How does a small protein grip a hydrophobic patch ringed with charges? It must cover isoleucine, phenylalanine and leucine side chains while accommodating the arginines and glutamates around them. The target posing this problem is the methylated-DNA-[protein]-cysteine S-methyltransferase DNA binding domain-containing protein from Acidilobus. Nothing here comes from an assay; structures and binding effects alike are computed.

Target sequence: MTQRAVEEMVYEAVKRIPRGKVTTYGAIAKALGISPRAVARALSKNPRPIEVPCHRVVMSNGRLGGYSFGGPEAKRRLLESEGVRFDKSGRVLKEHIIRDLSIDKNL

Starting minibinder, 76 residues: QSEAFSSLSEEDQKSALTLLRIALEQLRKLLKQPDPDEESRRNIRQYRRIIRYFRNYESRSRDPEVRRLFEKVFNQ

Here is the predicted structure of the unmutated complex.
Amino acid sequence: MTQRAVEEMVYEAVKRIPRGKVTTYGAIAKALGISPRAVARALSKNPRPIEVPCHRVVMSNGRLGGYSFGGPEAKRRLLESEGVRFDKSGRVLKEHIIRDLSIDKNL
Amino acid sequence: QSEAFSSLSEEDQKSALTLLRIALEQLRKLLKQPDPDEESRRNIRQYRRIIRYFRNYESRSRDPEVRRLFEKVFNQ
């Protein structure tokens, strides 16, 4: 499978995450049968910010990770504007985190 | 690229405007620094990329807020 094909699979999976919610690198990795590192690499190359909402992908412990469109600070502010809340240690509250990306068309 | 903004849902258009405002705010701040370091130069490139990505809708946007943002940037 080509690197571009992997990227498109990741982008299509991330597009399903609605405003006000996030998922994790691990959840996408499990859903697609690829490594979390491959997911992170694909998201770092995202050419279409917002349309492919890579800012809605966080670490499994709720920490932000990187963001190619202004780093973690921009990612945090963007998520807050979408209604996502954070705990005192800077982790996304678990009520916003979707951990199972199986076929659920009502995300 | 000319359809990037308008193809977004209304809710995602709000997120795009937020990202654009962050980029404009941070870029103005960074460009006032004399002799920026490597990290600052990287951030300048990232914010310019965001602004360029959404710029194609300035003249075609019916959203007055988008037009005002672009006027602020390009009337400096």
């Amino acid at each position: 499978m080509t690197q571009r094909a992997v990227e498109e699979m990741v982008y299509e999976a991330v597009k399903r995450i609605p405003r006000g919610k996030v998922t994790t690198y691990g959840a996408i990795a499990k859903a697609l049968g690829i490594s979390p590192r491959a997911v992170a690499r694909a998201l770092s190359k995202n050419p279409r910010p917002i349309e492919v909402p890579c800012h809605r992908v966080v670490m499994s412990n709720g920490r932000l990770g990187g963001y190619s469109f202004g780093g973690p600070e921009a990612k945090r502010r963007l998520l807050e504007s979408e209604g996502v809340r954070f705990d005192k240690s800077g982790r996304v509250l678990k009520e916003h985190i979707i951990r199972d990306l199986s076929i659920d068309k009502n995300l | 690229q000319s359809e990037a903004f308008s193809s977004l849902s209304e809710e995602d258009q709000k997120s795009a405007l937020t990202l654009l405002r962050i980029a404009l705010e941070q870029l103005r701040k960074l460009l006032k620094q004399p002799d920026p370091d490597e990290e600052s130069r990287r951030n300048i490139r990232q914010y310019r990329r965001i602004i360029r990505y959404f710029r194609n809708y300035e003249s075609r946007s019916r959203d007055p807020e988008v037009r005002r943002l672009f006027e602020k940037v390009f009337n400096q």

The binder's first helix runs past target Arg19, Ile50, Leu78 and Arg77, while its second meets the target loops bearing Pro49 and Phe69. Each variant is compared with the parent sequence, meaning the best design so far.

Carrying arginine in place of Glu11 and serine in place of Tyr53, the binder forms a predicted interaction far weaker than the parent's. In the first helix, Arg11 still touches target Arg19 but loses glutamate's salt bridge and backbone hydrogen bond to it. In the second, serine gives up tyrosine's packing against target Arg48 and Pro49. Either loss could contribute.

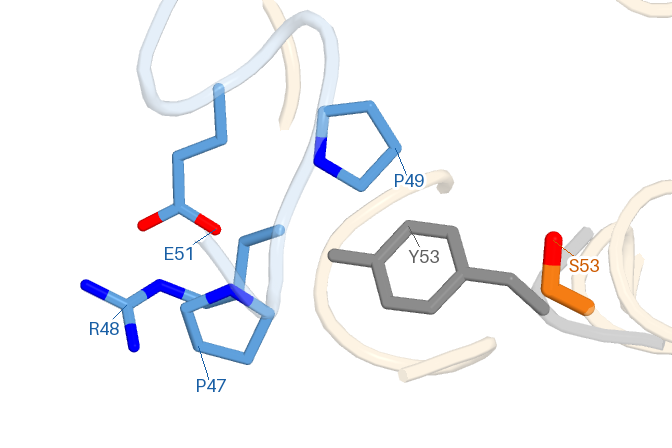
Serine (new side chain, orange) replaces Tyr53 (old, gray) beside target Arg48 and Pro49 (blue). The close-ups each come from a single predicted structure, whose polar contacts are dashed; some don't hold up in repeat predictions, and the text doesn't count them.

With tryptophan in place of binder Ile50 and methionine in place of Phe54, predicted affinity is roughly maintained. These second-helix swaps redistribute contacts: Trp50 lies against target Pro49 and Ile50 instead of Phe69, Met54 has no lasting partner, and binder Tyr53 loses its packing. Gains and losses may cancel, and the parent sequence stays.

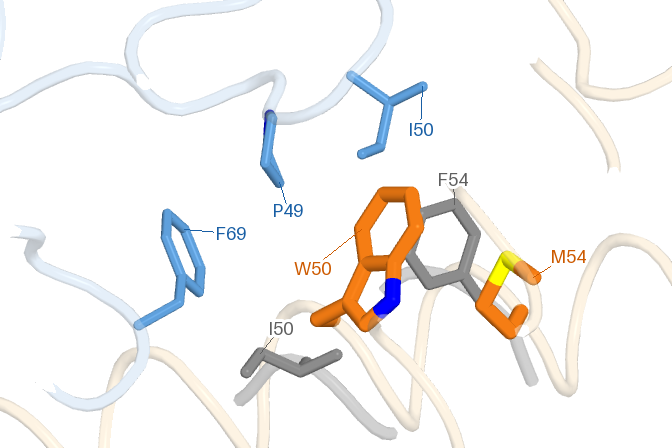
Tryptophan and methionine replace binder Ile50 and Phe54 near target Pro49, Ile50 and Phe69.

As long as it includes isoleucine in place of Leu8 and histidine in place of Ser15, the binder is expected to fall far behind the parent. Leu8, in a loop, normally rests on target Ile50 and Glu51. Ser15, in the first helix, sits against target Ile50 and hydrogen bonds to target Arg19 and Glu82. Histidine may be too large there, but the variant cannot be placed reliably, so its contacts are unknown.

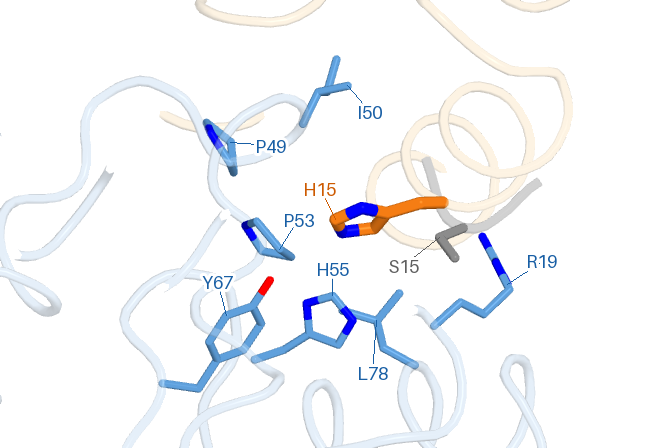
Histidine replaces Ser15, shown with target Arg19, Ile50 and Leu78.

Putting lysine in place of Leu8 and tryptophan in place of Ser15 severely compromises predicted affinity. Again no trustworthy arrangement of the complex emerges. A charge where leucine covered target Ile50 and a double ring in serine's small space are both plausible causes.

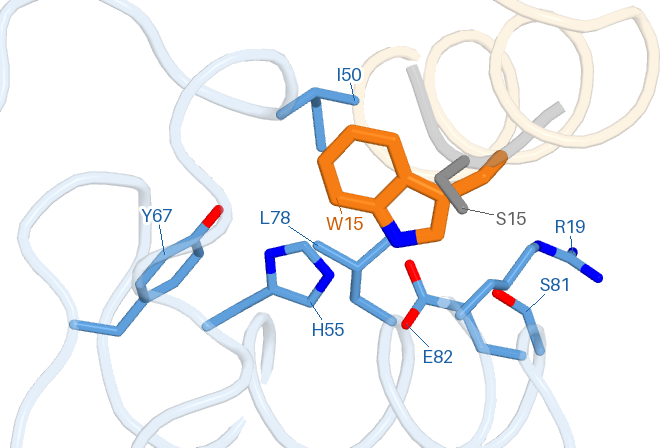
Tryptophan replaces Ser15, overlaid on the parent's pose near target Arg19, Ile50 and Glu82.

Carrying tyrosine in place of Lys14 and glutamine in place of Ser15, the binder makes a far weaker modelled interaction, and its position is uncertain. Lys14 only grazes target Arg19, so suspicion falls on replacing the well-connected serine, although the swaps are not separated.

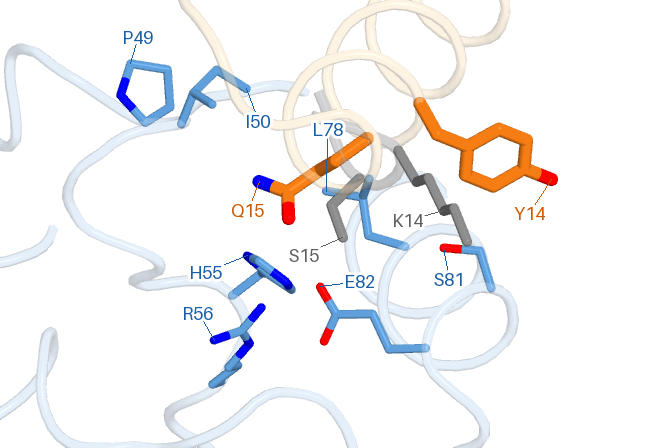
Tyrosine and glutamine replace Lys14 and Ser15, shown with target Ile50, Arg56 and Glu82.

With glutamine in place of Glu11 and serine in place of Tyr53, computed affinity decreases. Gln11 keeps the backbone hydrogen bond to target Arg19 without the salt bridge, and Ser53 again finds no partner. The drop is smaller than when Arg11 accompanies the same serine, suggesting that a neutral side chain suits the target's arginine better than a positive one.

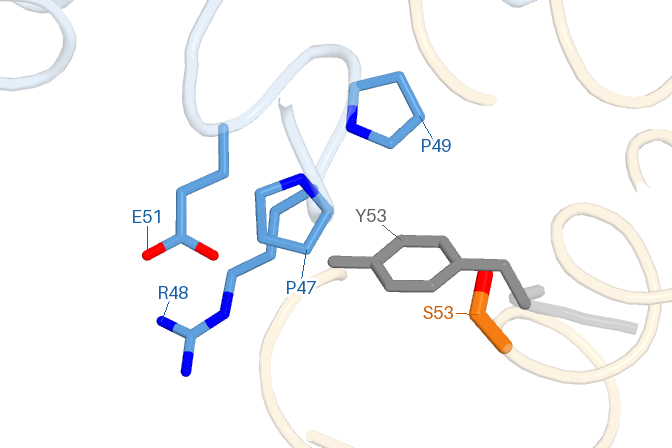
Serine replaces Tyr53 near target Pro47, Arg48, Pro49 and Glu51.

Given tyrosine in place of Leu8 and aspartate in place of Ser15, the binder is predicted to underperform the parent badly. Tyr8 keeps contact with target Ile50 but not Glu51. Asp15 forms salt bridges with target Arg19 and Arg56, yet sits near the negative target Glu82, while binder Asp12 loses its own bridge to Arg56. The new ion pairs apparently cannot repay these costs.

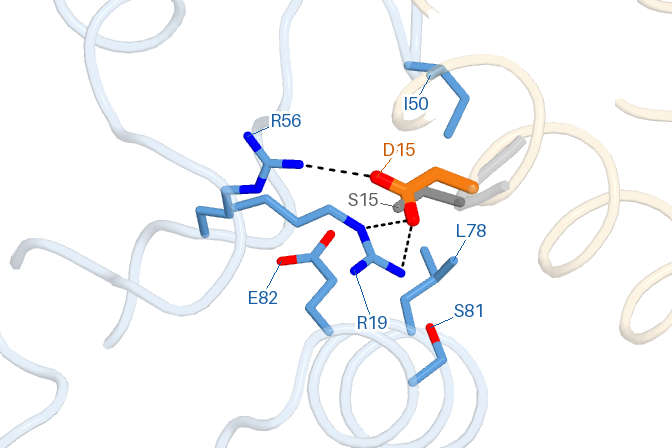
Aspartate replaces Ser15 among target Arg19, Arg56 and Glu82.

Putting glycine in place of Pro34 and tryptophan in place of Tyr47 boosts predicted affinity. Position 34 lies in a loop and has no lasting target contact either way. In the second helix, Trp47 rests on target Gly70 as tyrosine did, but without the hydrogen bond to its backbone. A broader ring may cover the exposed glycine backbone better, though this variant cannot assign the credit. Both swaps enter the parent sequence.

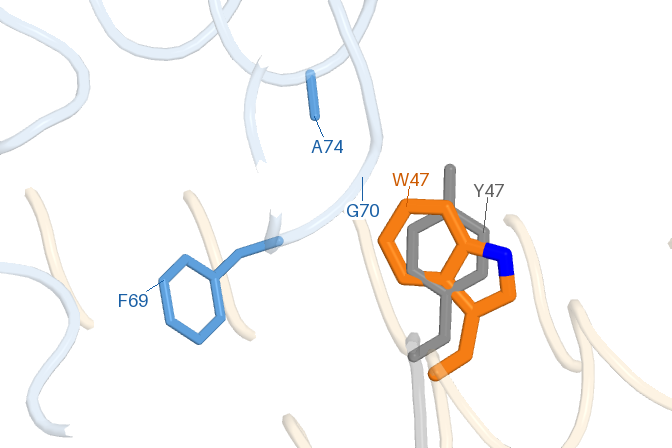
Tryptophan replaces Tyr47 beside target Phe69, Gly70 and Ala74.

Carrying glutamate in place of Asp12 and tyrosine in place of Trp47, the binder forms a weaker predicted interaction than its new parent. Tyrosine regains its hydrogen bond to target Gly70. In the first helix, however, Glu12 loses the salt bridge to target Arg56, and binder Ser15 loses its hydrogen bond to target Arg19. One extra methylene may misplace the charge.

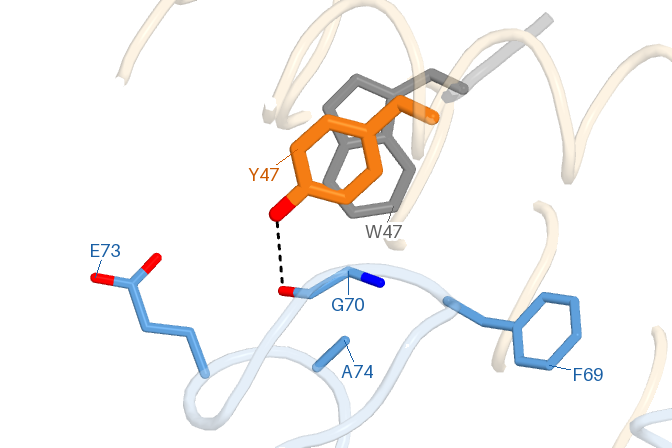
Tyrosine replaces Trp47 beside target Phe69, Gly70 and Glu73.

With tryptophan in place of both Tyr53 and Phe54, modelled affinity falls. Position 53 shifts from target Pro49 to Arg48, while position 54 still meets target Pro49 and Ile50. Binder Asp12 also slips off target Ile50. The larger rings seem to rearrange the packing without improving it.

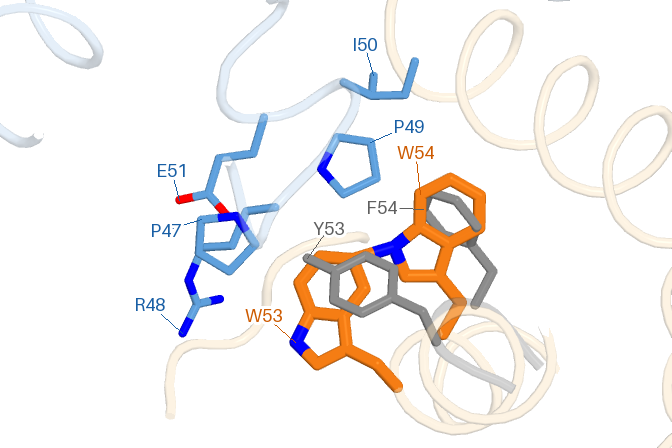
Tryptophans replace Tyr53 and Phe54 near target Arg48, Pro49 and Ile50.

As long as it has aspartate in place of Glu11 and glutamine in place of Tyr53, the binder is expected to trail the parent. The shorter Asp11 touches target Arg19 without the backbone hydrogen bond, and Gln53 merely brushes the loop where tyrosine covered target Pro49. Both reach and a flat ring may matter.

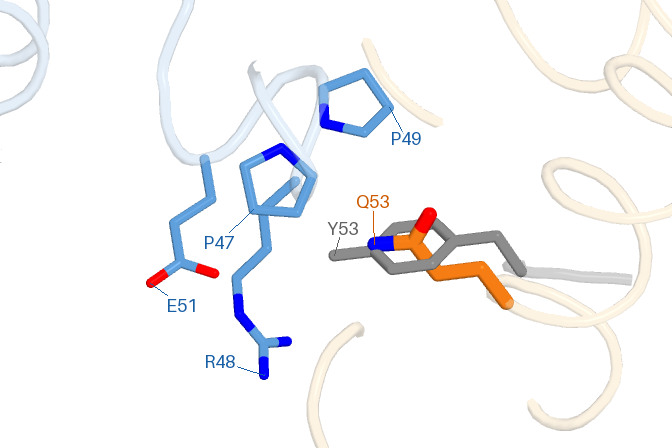
Glutamine replaces Tyr53 near target Pro47, Arg48 and Pro49.

Putting glutamate in place of Lys14 and lysine in place of Leu24 raises predicted affinity. The contacts do not explain this well: both positions are in the first helix, but 14 only skims target Arg19 and 24 has no steady partner, before or after. Elsewhere, binder Tyr53 regains target Arg48 while other packing is lost. Both swaps are carried forward.

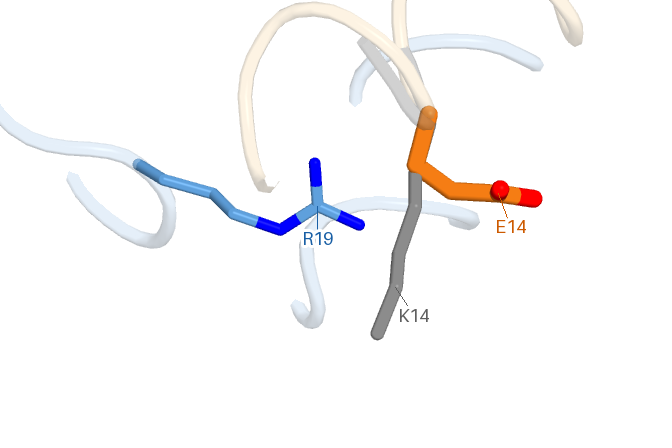
Glutamate replaces Lys14 near target Arg19.

Carrying phenylalanine in place of Tyr53 and tyrosine in place of Phe54, the binder forms a far weaker computed interaction than the updated parent. Phe53 hardly reaches target Arg48 and leaves Pro49, while position 54 stays marginal. Binder Asp12 also ends up near the like charge of target Glu82. Tyrosine's hydroxyl may help seat ring 53, or be unwelcome at 54.

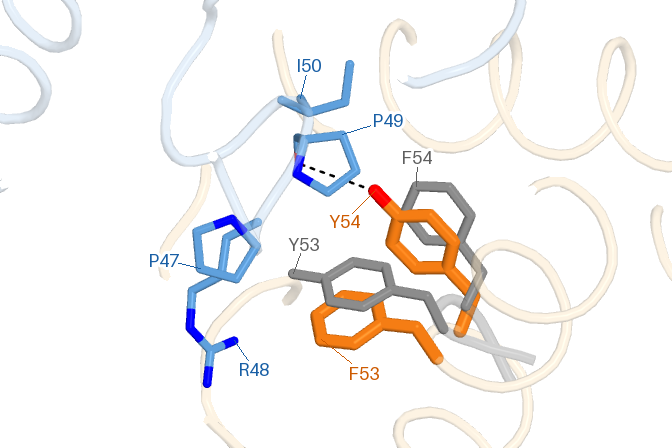
Phenylalanine and tyrosine replace Tyr53 and Phe54 near target Arg48, Pro49 and Ile50.

With aspartate in place of Glu11 and glutamate in place of Asp12, predicted affinity drops sharply. Asp11 bridges target Arg19 and Arg56, but loses the backbone hydrogen bond and approaches target Glu82. Glu12 again misses target Arg56, and binder Leu8 and Ser15 lift off target Ile50. Net charge is unchanged, which points to the placement of each acid as the problem.

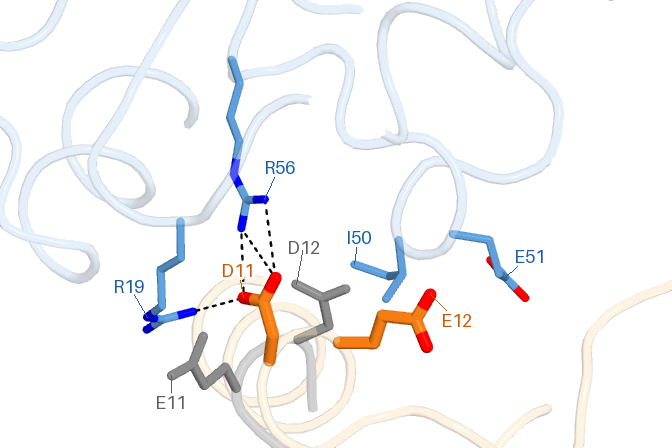
Aspartate and glutamate replace Glu11 and Asp12 near target Arg19, Ile50 and Arg56.

Given phenylalanine in place of Ile22 and tyrosine in place of Gln26, the binder is expected to bind much less well than the parent. Farther along the first helix, Phe22 keeps target Ala74 and Arg77 and adds Glu73, while Tyr26 loses glutamine's faint contacts. Binder Ala16 leaves target Ile50, so the added bulk may lever the helix away.

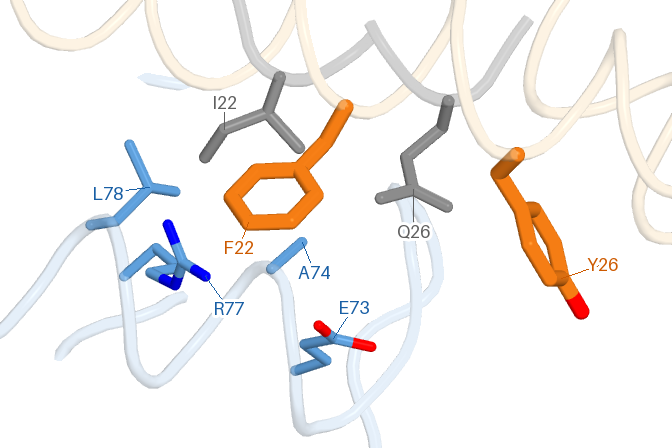
Phenylalanine and tyrosine replace Ile22 and Gln26 near target Glu73, Ala74 and Arg77.

Putting lysine in place of Glu14 and proline in place of Gly34 largely spares predicted affinity. Neither position changes its contacts, and the parent sequence stays. Because this undoes one swap from each accepted pair, it suggests that Trp47 and Lys24 account for the earlier gains, though the two reversals could offset each other.

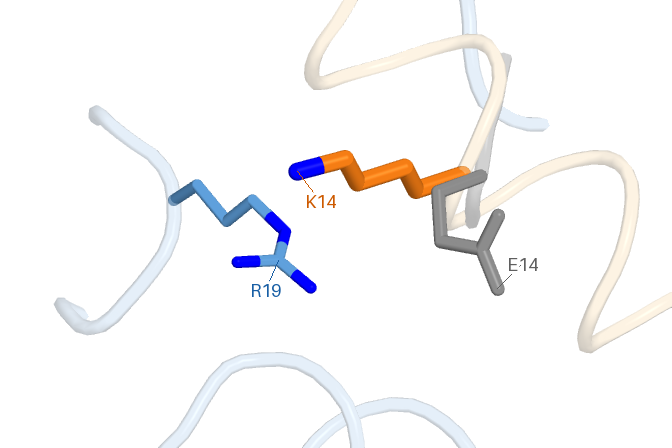
Lysine replaces Glu14 near target Arg19.

The best design therefore carries Glu14, Lys24, Gly34 and Trp47. It is predicted to bind far better than the starting design, with a confidently modelled interface.

Final sequence: QSEAFSSLSEEDQESALTLLRIAKEQLRKLLKQGDPDEESRRNIRQWRRIIRYFRNYESRSRDPEVRRLFEKVFNQ

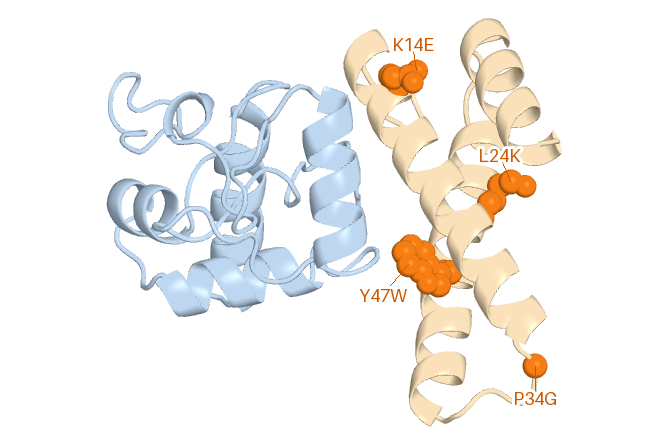
The final complex shows the target in pale blue and the binder in pale orange, with side chains changed from the start as orange spheres.

The predictions favor a binder that covers the hydrophobic patch with modest aliphatic side chains: Leu8 and Ala16 on target Ile50, Leu19 across target Ile50, Phe69 and Leu78, and Ile22 against target Ala74 and Arg77. Around these, they favor precisely sized polar residues: Glu11 at target Arg19, Asp12 paired with target Arg56, and a small, neutral Ser15 hydrogen bonded to target Glu82. Binder Glu25 bridges target Arg77, though it, Ala16 and Leu19 are never varied.

On the second helix, they favor tryptophan at 47 over target Gly70 and tyrosine at 53 against target Arg48 and Pro49, with binder Ile50 covering target Phe69. Lysine at 24 may help from outside the interface. Since all swaps come in pairs, the cautions are inferences: avoid bulk or charge at 15, a positive charge at 11, altered acid lengths at 11 and 12, aromatic rings at 22 and 26 together, and giving up Tyr53's packing with nothing to replace it.